Engineer: How does a small helical binder grip a site where greasy side chains lie among charged groups and exposed backbone? The target is a YolD-like protein from the Terrabacteria group.

Target sequence: MNATLDRGMVKWAPYQSLVEQATSLAFMRRQKAKVAKPQLSNEAAEEINEILVDYCDEEVTAKYWRDGFFYEATGLISRIDTVFRYLVIGETKIELRSLVALTRD

Starting binder: PSIAEQRATIASLERLLDEKNPEGAFIIDPAEREVAAAAGGGEKARALRRASRIERAVRRVLVTLIMRRIVLEQRLEADEANQ

Structure prediction before any mutation:
């Protein structure tokens, strides 16, 4: 392990350039991996609506899209905010417009 | 529907949401439901059940309008991109 290389690299201009190139390549790989936001089908929207309008203490899994990637959160919904249009599962705040699917467990 | 019709529908939905949505957060608290269910026939219990039914009815309207707006807005954006 080269711990001194991790902390003293200011003097190593070629090494700094290689680190910057690697960081840029990682950024470009992340950008290239992004998926466009899918349109919510009428059927998926109706299913989401059905669960939310009559929600009562059931476990759900929310799939949502953010900044090119899909995420999931599973648990009980603790809050539905109709002013700012989000819901909360556990500690995860999910914008309603970001939902791709909502399913009962 | 035309782009103009889609915009009009979205504008109508947003006006309704603004009118009905002053402090629209709904805390899903199972303890309150359990208290109302367990309280039986007392006046306080009936008032709690009545308030819960009203809150659910308001939530149903607002959530339905929000979901409809989301779908229409996505469709409008796609249609505008294809012009």
């Amino acid at each position: 392990m080269n711990a001194t290389l991790d902390r003293g690299m200011v003097k190593w201009a070629p090494y700094q350039s290689l680190v910057e190139q690697a960081t840029s390549l990682a950024f470009m790989r992340r950008q290239k991996a992004k998926v466009a936001k899918p349109q919510l089908s009428n059927e998926a929207a109706e299913e989401i609506n059905e669960i939310l309008v009559d929600y009562c203490d059931e476990e759900v899994t929310a799939k949502y899209w953010r900044d090119g990637f899909f995420y999931e959160a599973t648990g009980l919904i603790s809050r539905i905010d109709t002013v700012f249009r989000y819901l909360v599962i556990g500690e995860t705040k999910i914008e309603l417009r970001s939902l791709v699917a909502l399913t009962r467990d | 529907p035309s782009i103009a019709e889609q915009r009009a529908t979205i504008a109508s939905l947003e006006r309704l949401l603004d009118e009905k949505n002053p402090e629209g957060a709904f805390i899903i608290d199972p303890a309150e439901r359990e208290v109302a269910a367990a309280a039986g026939g007392g006046e306080k219990a009936r008032a709690l059940r009545r308030a819960s039914r009203i809150e659910r009815a308001v939530r149903r309207v607002l959530v339905t309008l929000i979901m409809r707006r989301i779908v229409l807005e996505q469709r409008l954006e796609a249609d505008e991109a294809n012009q």

Analyst: It has to cover the nonpolar surface while giving polar groups partners. The binder's first helix starts out along target residues 77 to 85, and its second crosses the target helix bearing N49 and V53. All structures and binding changes here are a model's estimates, not measurements.

Engineer: What do F26M, I70R and V71K do to the binder?

Analyst: F26 lies against target T82 and makes a backbone hydrogen bond with I80, I70 rests on L96 and R97, and V71 grazes L40, N42 and A45. Predicted affinity is far lower. M26 loses its bond, while R70 bonds to target backbone but approaches positive K37. Adding charge beside nonpolar surface may be costly, though no change is isolated.

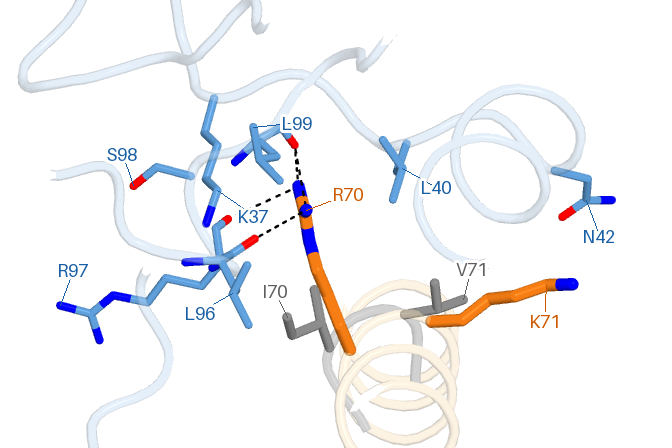
I70R and V71K near target K37, L40, N42, L96 and R97, with old side chains gray, new ones orange and target residues blue. Throughout, dashed lines are the polar contacts of just the one model drawn; a bond that most other predictions lack is treated as absent in the text.

Engineer: And P22K?

Analyst: P22, in the first helix, has no lasting contact with the target. The change is predicted to strengthen binding, so it enters the baseline. K22 makes no contact either; binder G24 loses its bonds to target T82, and binder Q74 gains contact with Q39. Removing proline may relax the helix, but the contacts don't explain the gain.

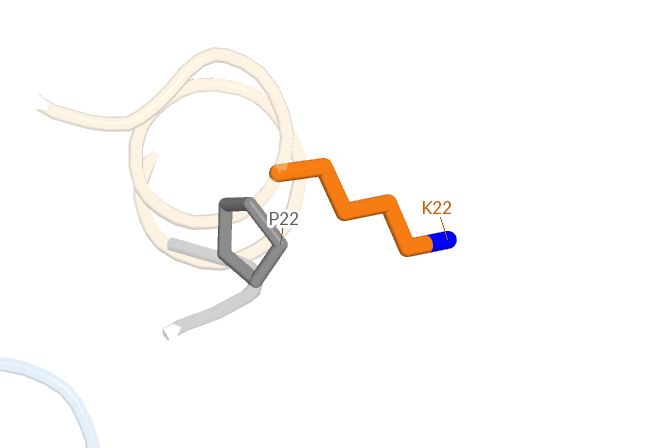
P22K, with no target residue near enough to draw.

Engineer: What about E14I, N21S and R75V?

Analyst: Binder E14 forms a salt bridge with target R85, N21 hydrogen-bonds to T82's side chain and backbone, and R75 brushes Q39. The variant is expected to hurt badly. None of the replacements holds a contact, and the binder sits differently. Isoleucine cannot pair with arginine and serine has less reach, so the first helix probably loses its polar anchors.

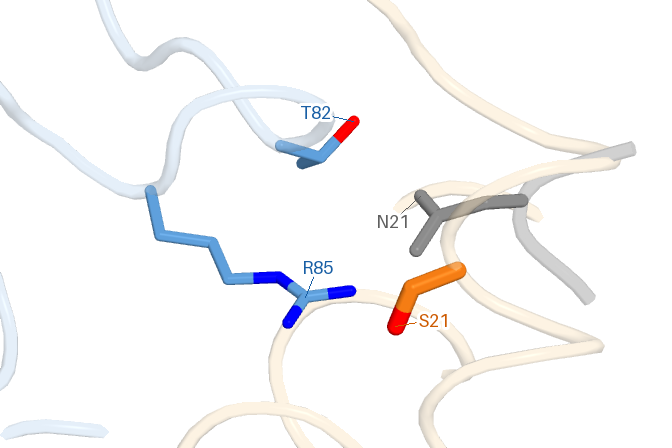
N21S near target T82 and R85, with the old binder overlaid on the new pose.

Engineer: How does R69K fare?

Analyst: Binder R69 sits near target R85, positive beside positive. Predicted affinity is essentially unchanged. Lysine keeps that charge in the same neighborhood, so any repulsion presumably remains.

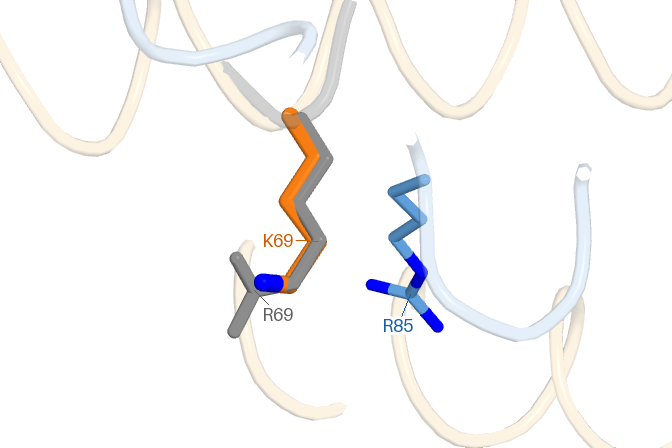
R69K beside target R85.

Engineer: Suppose the changes are E14D, T64H and V71A.

Analyst: E14 pairs with target R85, T64 bonds to N49 through both side chain and backbone, and V71 skims the surface around A45. This is computed to be strongly unfavorable. D14 hardly reaches R85, H64 bonds to N49 without the backbone link, and A71 loses touch. Aspartate seems too short despite its charge, although all three changes may contribute.

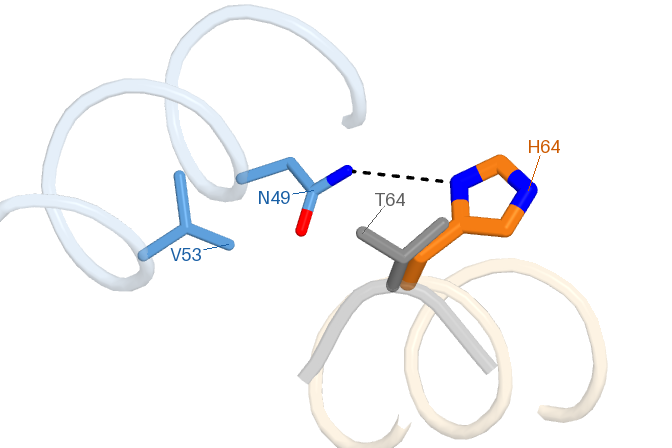
T64H near target N49 and V53.

Engineer: What happens with L17Y, I66A and A78M?

Analyst: Binder I66 nestles against target T82, R85 and L96, while L17 just reaches R85 and A78 just reaches Q39. The set is expected to reduce affinity. Y17 bonds to T82 and V83, but binder N21's bonds to T82 and E14's salt bridge disappear, and A66 touches only T82. The new bonds apparently cannot repay those losses.

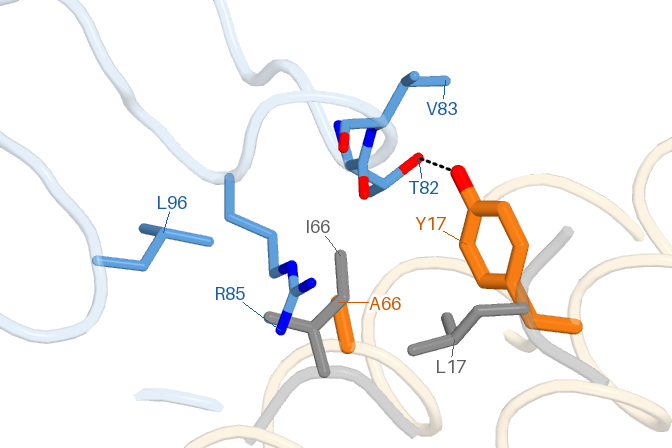
I66A and L17Y among target T82, V83, R85 and L96.

Engineer: And I66T alone?

Analyst: It replaces the isoleucine spanning target T82, R85 and L96, and is predicted to weaken binding. T66 retains only R85. The binder repositions, losing E14's salt bridge and M67's contact with target A45, although binder E73 now pairs with R85. A full-sized hydrophobic side chain here probably helps seat both helices.

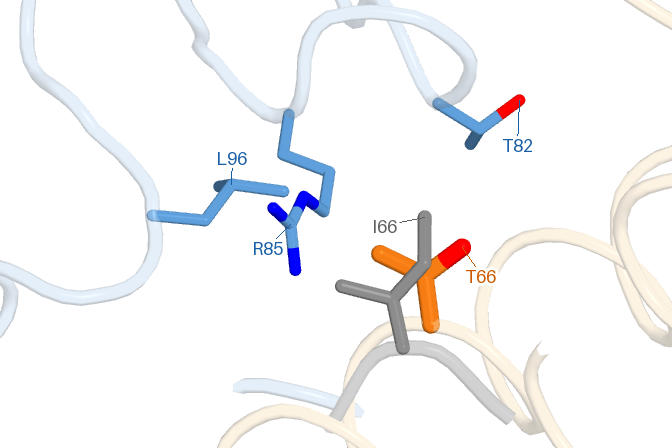
I66T near target T82, R85 and L96.

Engineer: What does T64A do?

Analyst: T64 is the second-helix residue bonded to target N49. Predicted affinity drops. Alanine keeps the backbone bond but has no hydroxyl for the side-chain bond, which suggests that small polar contact is worth having.

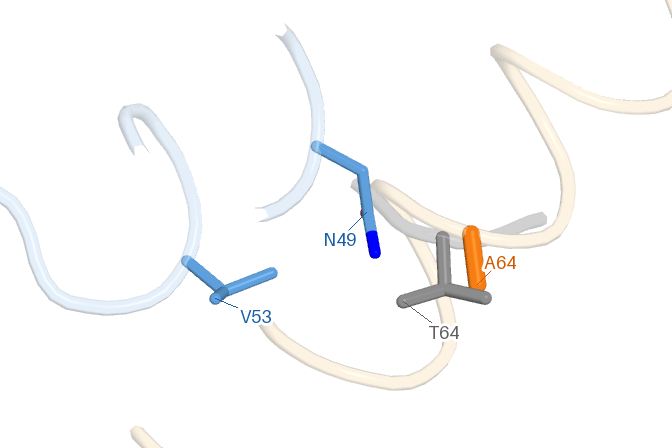
T64A near target N49 and V53.

Engineer: How about R59L, R60M and R75I?

Analyst: Binder R59 bonds to target backbone around Y55, R60 lies over V53 and pairs with D54, and R75 grazes Q39. The combination is computed to be unfavorable. M60 still covers V53, but the salt bridge is gone, L59 only brushes L52, and I75 remains peripheral. Nonpolar replacements can mimic arginine's stem but not its charged tip, a likely source of the loss.

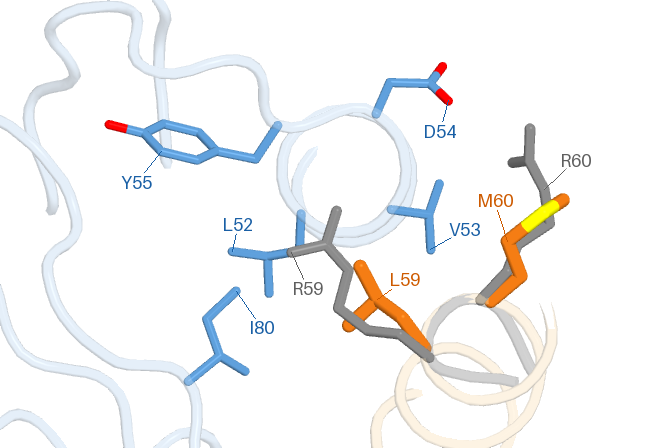
R59L and R60M near target L52, V53, D54, Y55 and I80.

Engineer: What comes of I66V, V71I and A78L?

Analyst: I66 touches target T82, R85 and L96; V71 lies loosely by L40 and A45, and A78 by Q39. These are predicted to weaken binding greatly. I71 fits more closely against L40 and A45, but L78 touches nothing and V66 misses L96. Alanine and threonine at 66 miss it too, so reach plausibly matters, though the other changes may add to the damage.

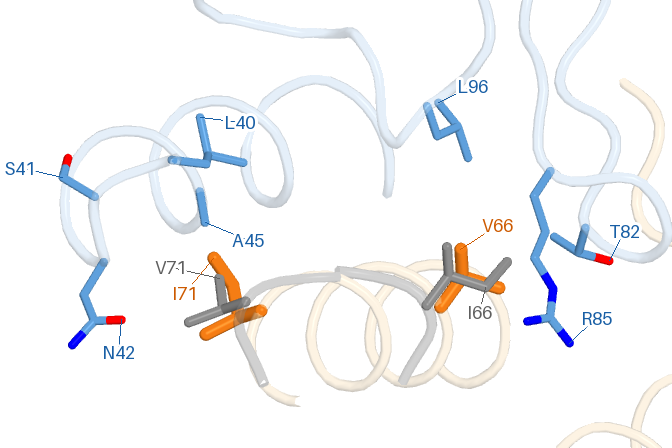
I66V and V71I near target L40, A45, T82, R85 and L96.

Engineer: And A25D, A39K and Q74E?

Analyst: Binder A25 and A39 are clear of the target in the baseline, while Q74 lies along the target's Q39 and L40 loop, hydrogen-bonding there. The variant is expected to enhance affinity, and all three changes join P22K in the baseline. E74 keeps those bonds and adds a salt bridge with target K37, and binder R59 gains contact with I80. Binder D25 and K39 touch nothing, so the new charge pair is the likeliest cause, though it is not isolated.

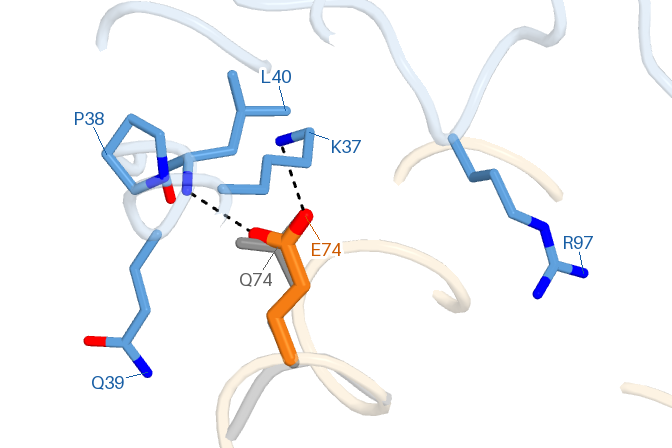
Q74E beside target K37, Q39, L40 and R97.

Engineer: What about P1Q, F26K and L62T?

Analyst: Binder P1 is off the interface, as F26 now is, and L62 leans on target T82. Predicted affinity stays about level. T62 still meets T82 and the others remain unengaged, so position 62 seems to accept a smaller, more polar residue, at least in this company.

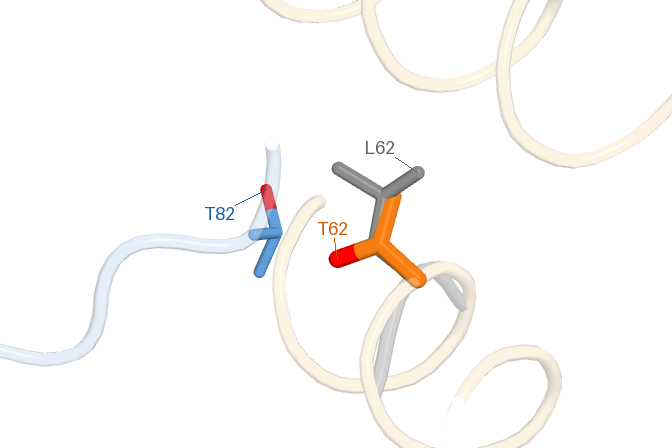
L62T against target T82.

Engineer: And F26K by itself?

Analyst: With F26 making no persistent target contact, the change is computed to be neutral. K26 makes none either, so the ring appears dispensable in this baseline.

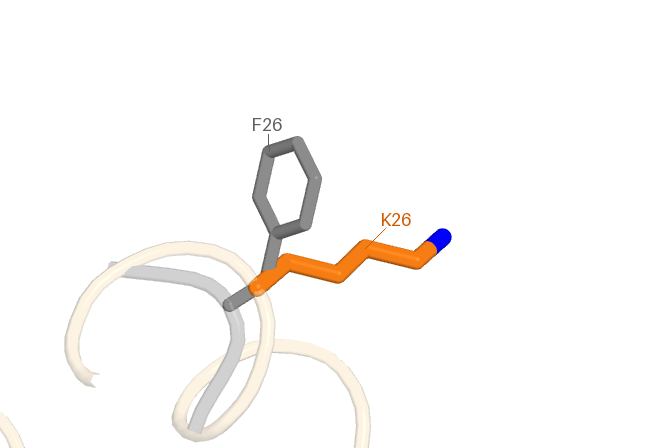
F26K, with no target residue within drawing range.

Engineer: How do A37K, V61I and R69I fare?

Analyst: Binder A37 and V61 don't engage the target, and R69 is near target R85. Little change in affinity is expected. Positions 37 and 61 stay out of contact, I69 merely grazes R85, and binder E77 pairs with target R97, while binder R59 leaves I80. Removing the like charge brings no net benefit, so that repulsion may be mild or offset.

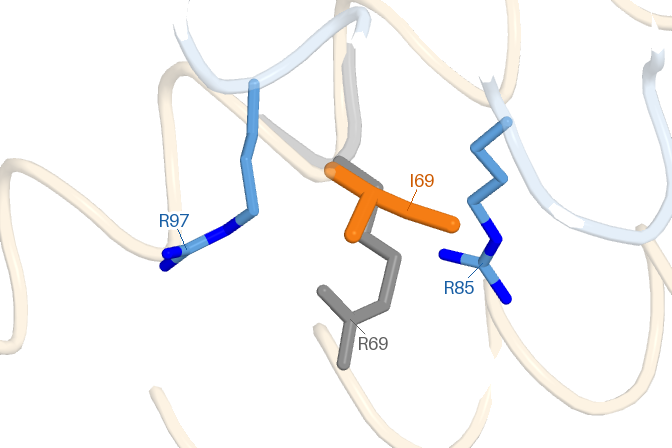
R69I near target R85 and R97.

Engineer: What do R60Y, R75L and A78T do?

Analyst: Binder R60 covers target V53 and pairs with D54, while R75 and A78 skim Q39. Predicted affinity falls sharply. Y60 keeps V53 but, like methionine, forfeits the salt bridge, and L75 and T78 remain marginal. That points to the D54 pairing, although both variants also replace R75.

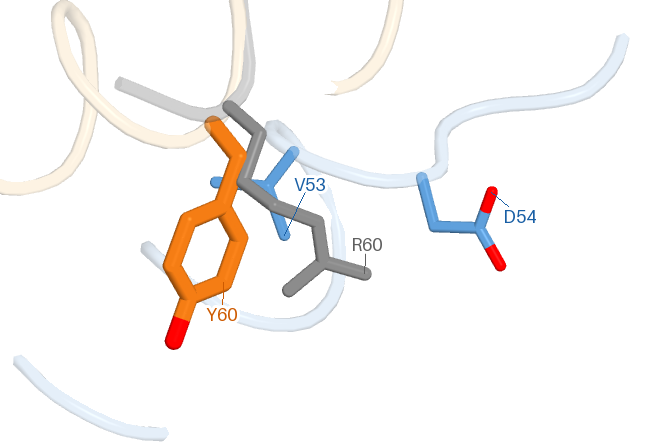
R60Y near target V53 and D54.

Engineer: And V35A?

Analyst: V35 sits in the binder's first helix without holding a target contact. The change is expected to hurt. A35 is also out of contact, and binder R59 slips off target I80. Altered packing within the binder is possible, but the contacts give no clear cause.

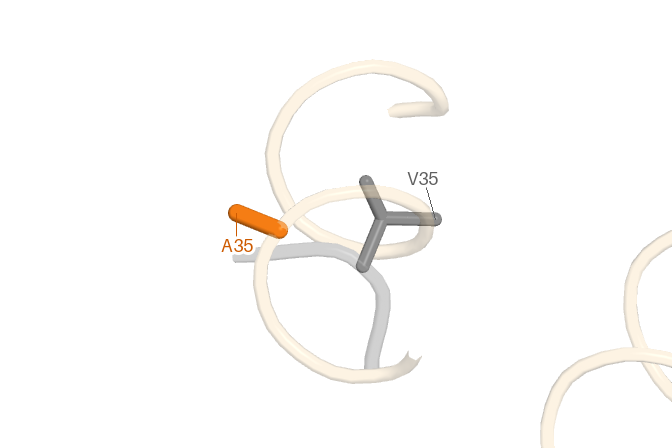
V35A, with no target residue close enough to show.

Engineer: What does A37K do alone?

Analyst: Binder A37 has no regular partner on the target. The change is computed to be unfavorable, unlike the combination with V61I and R69I. The lysine finds no partner either, leaving the loss unexplained.

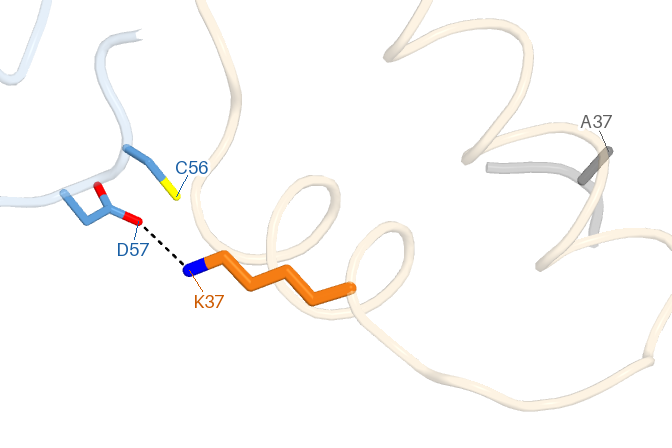
A37K near target C56 and D57, with the old binder overlaid on the new pose.

Engineer: And P1Q alone?

Analyst: P1 is the binder's N-terminal residue, away from the interface. Predicted affinity is lower, although the earlier variant containing it is neutral. Q1 touches nothing. Binder R59 loses target I80, but it also does so in a neutral variant, so that is a weak explanation.

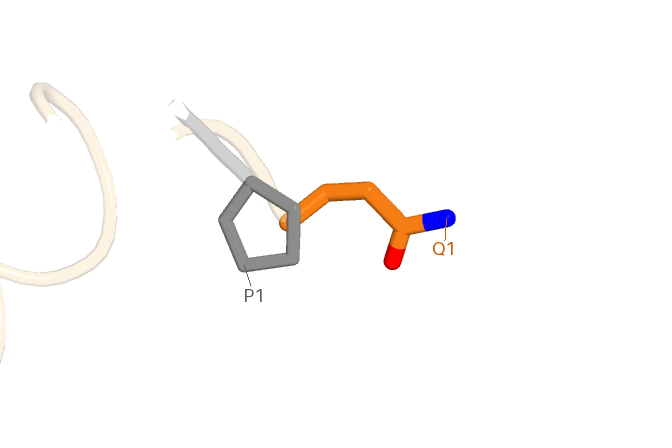
P1Q, with no target residue nearby to draw.

Engineer: Which design comes out best overall?

Analyst: The one carrying P22K, A25D, A39K and Q74E, with higher predicted affinity than the start and a confidently modelled interface.

Its sequence: PSIAEQRATIASLERLLDEKNKEGDFIIDPAEREVAAAKGGGEKARALRRASRIERAVRRVLVTLIMRRIVLEERLEADEANQ

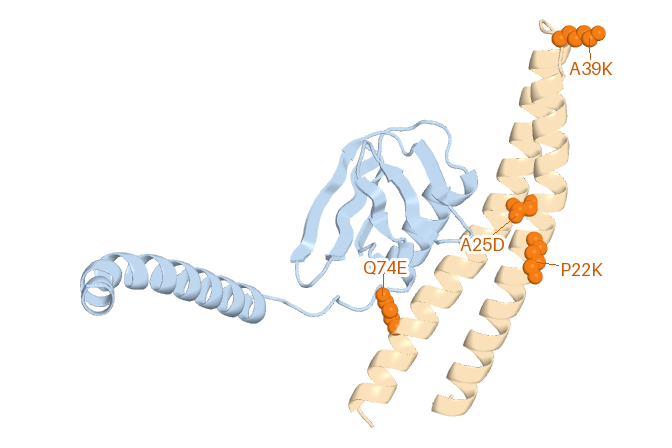
The final complex, with the target pale blue, the binder pale orange and side chains that differ from the start as orange spheres.

Engineer: So what does this target want from a binder?

Analyst: The predictions favor a hydrophobic face on the second helix: binder V63 on target L52 and V53, M67 on A45 and I48, I70 on L96 and R97, and an isoleucine at 66 long enough to reach L96.

Around it they favor matched polar partners: binder E14 for target R85, N21 for T82, T64 for N49, R59 for the backbone at L52 and Y55, R60 for D54, and E74 for K37. The evidence is most direct for I66 and T64, since the others change only in groups or not at all.

Binder positions 26, 62 and 69 look tolerant. The predictions argue against shrinking 66, removing the hydroxyl at 64, shortening or neutralizing E14, trading the arginines for uncharged residues at 59 and 60, or putting positive charge at 70 and 71. They also caution against assuming that a residue outside the interface is free to change.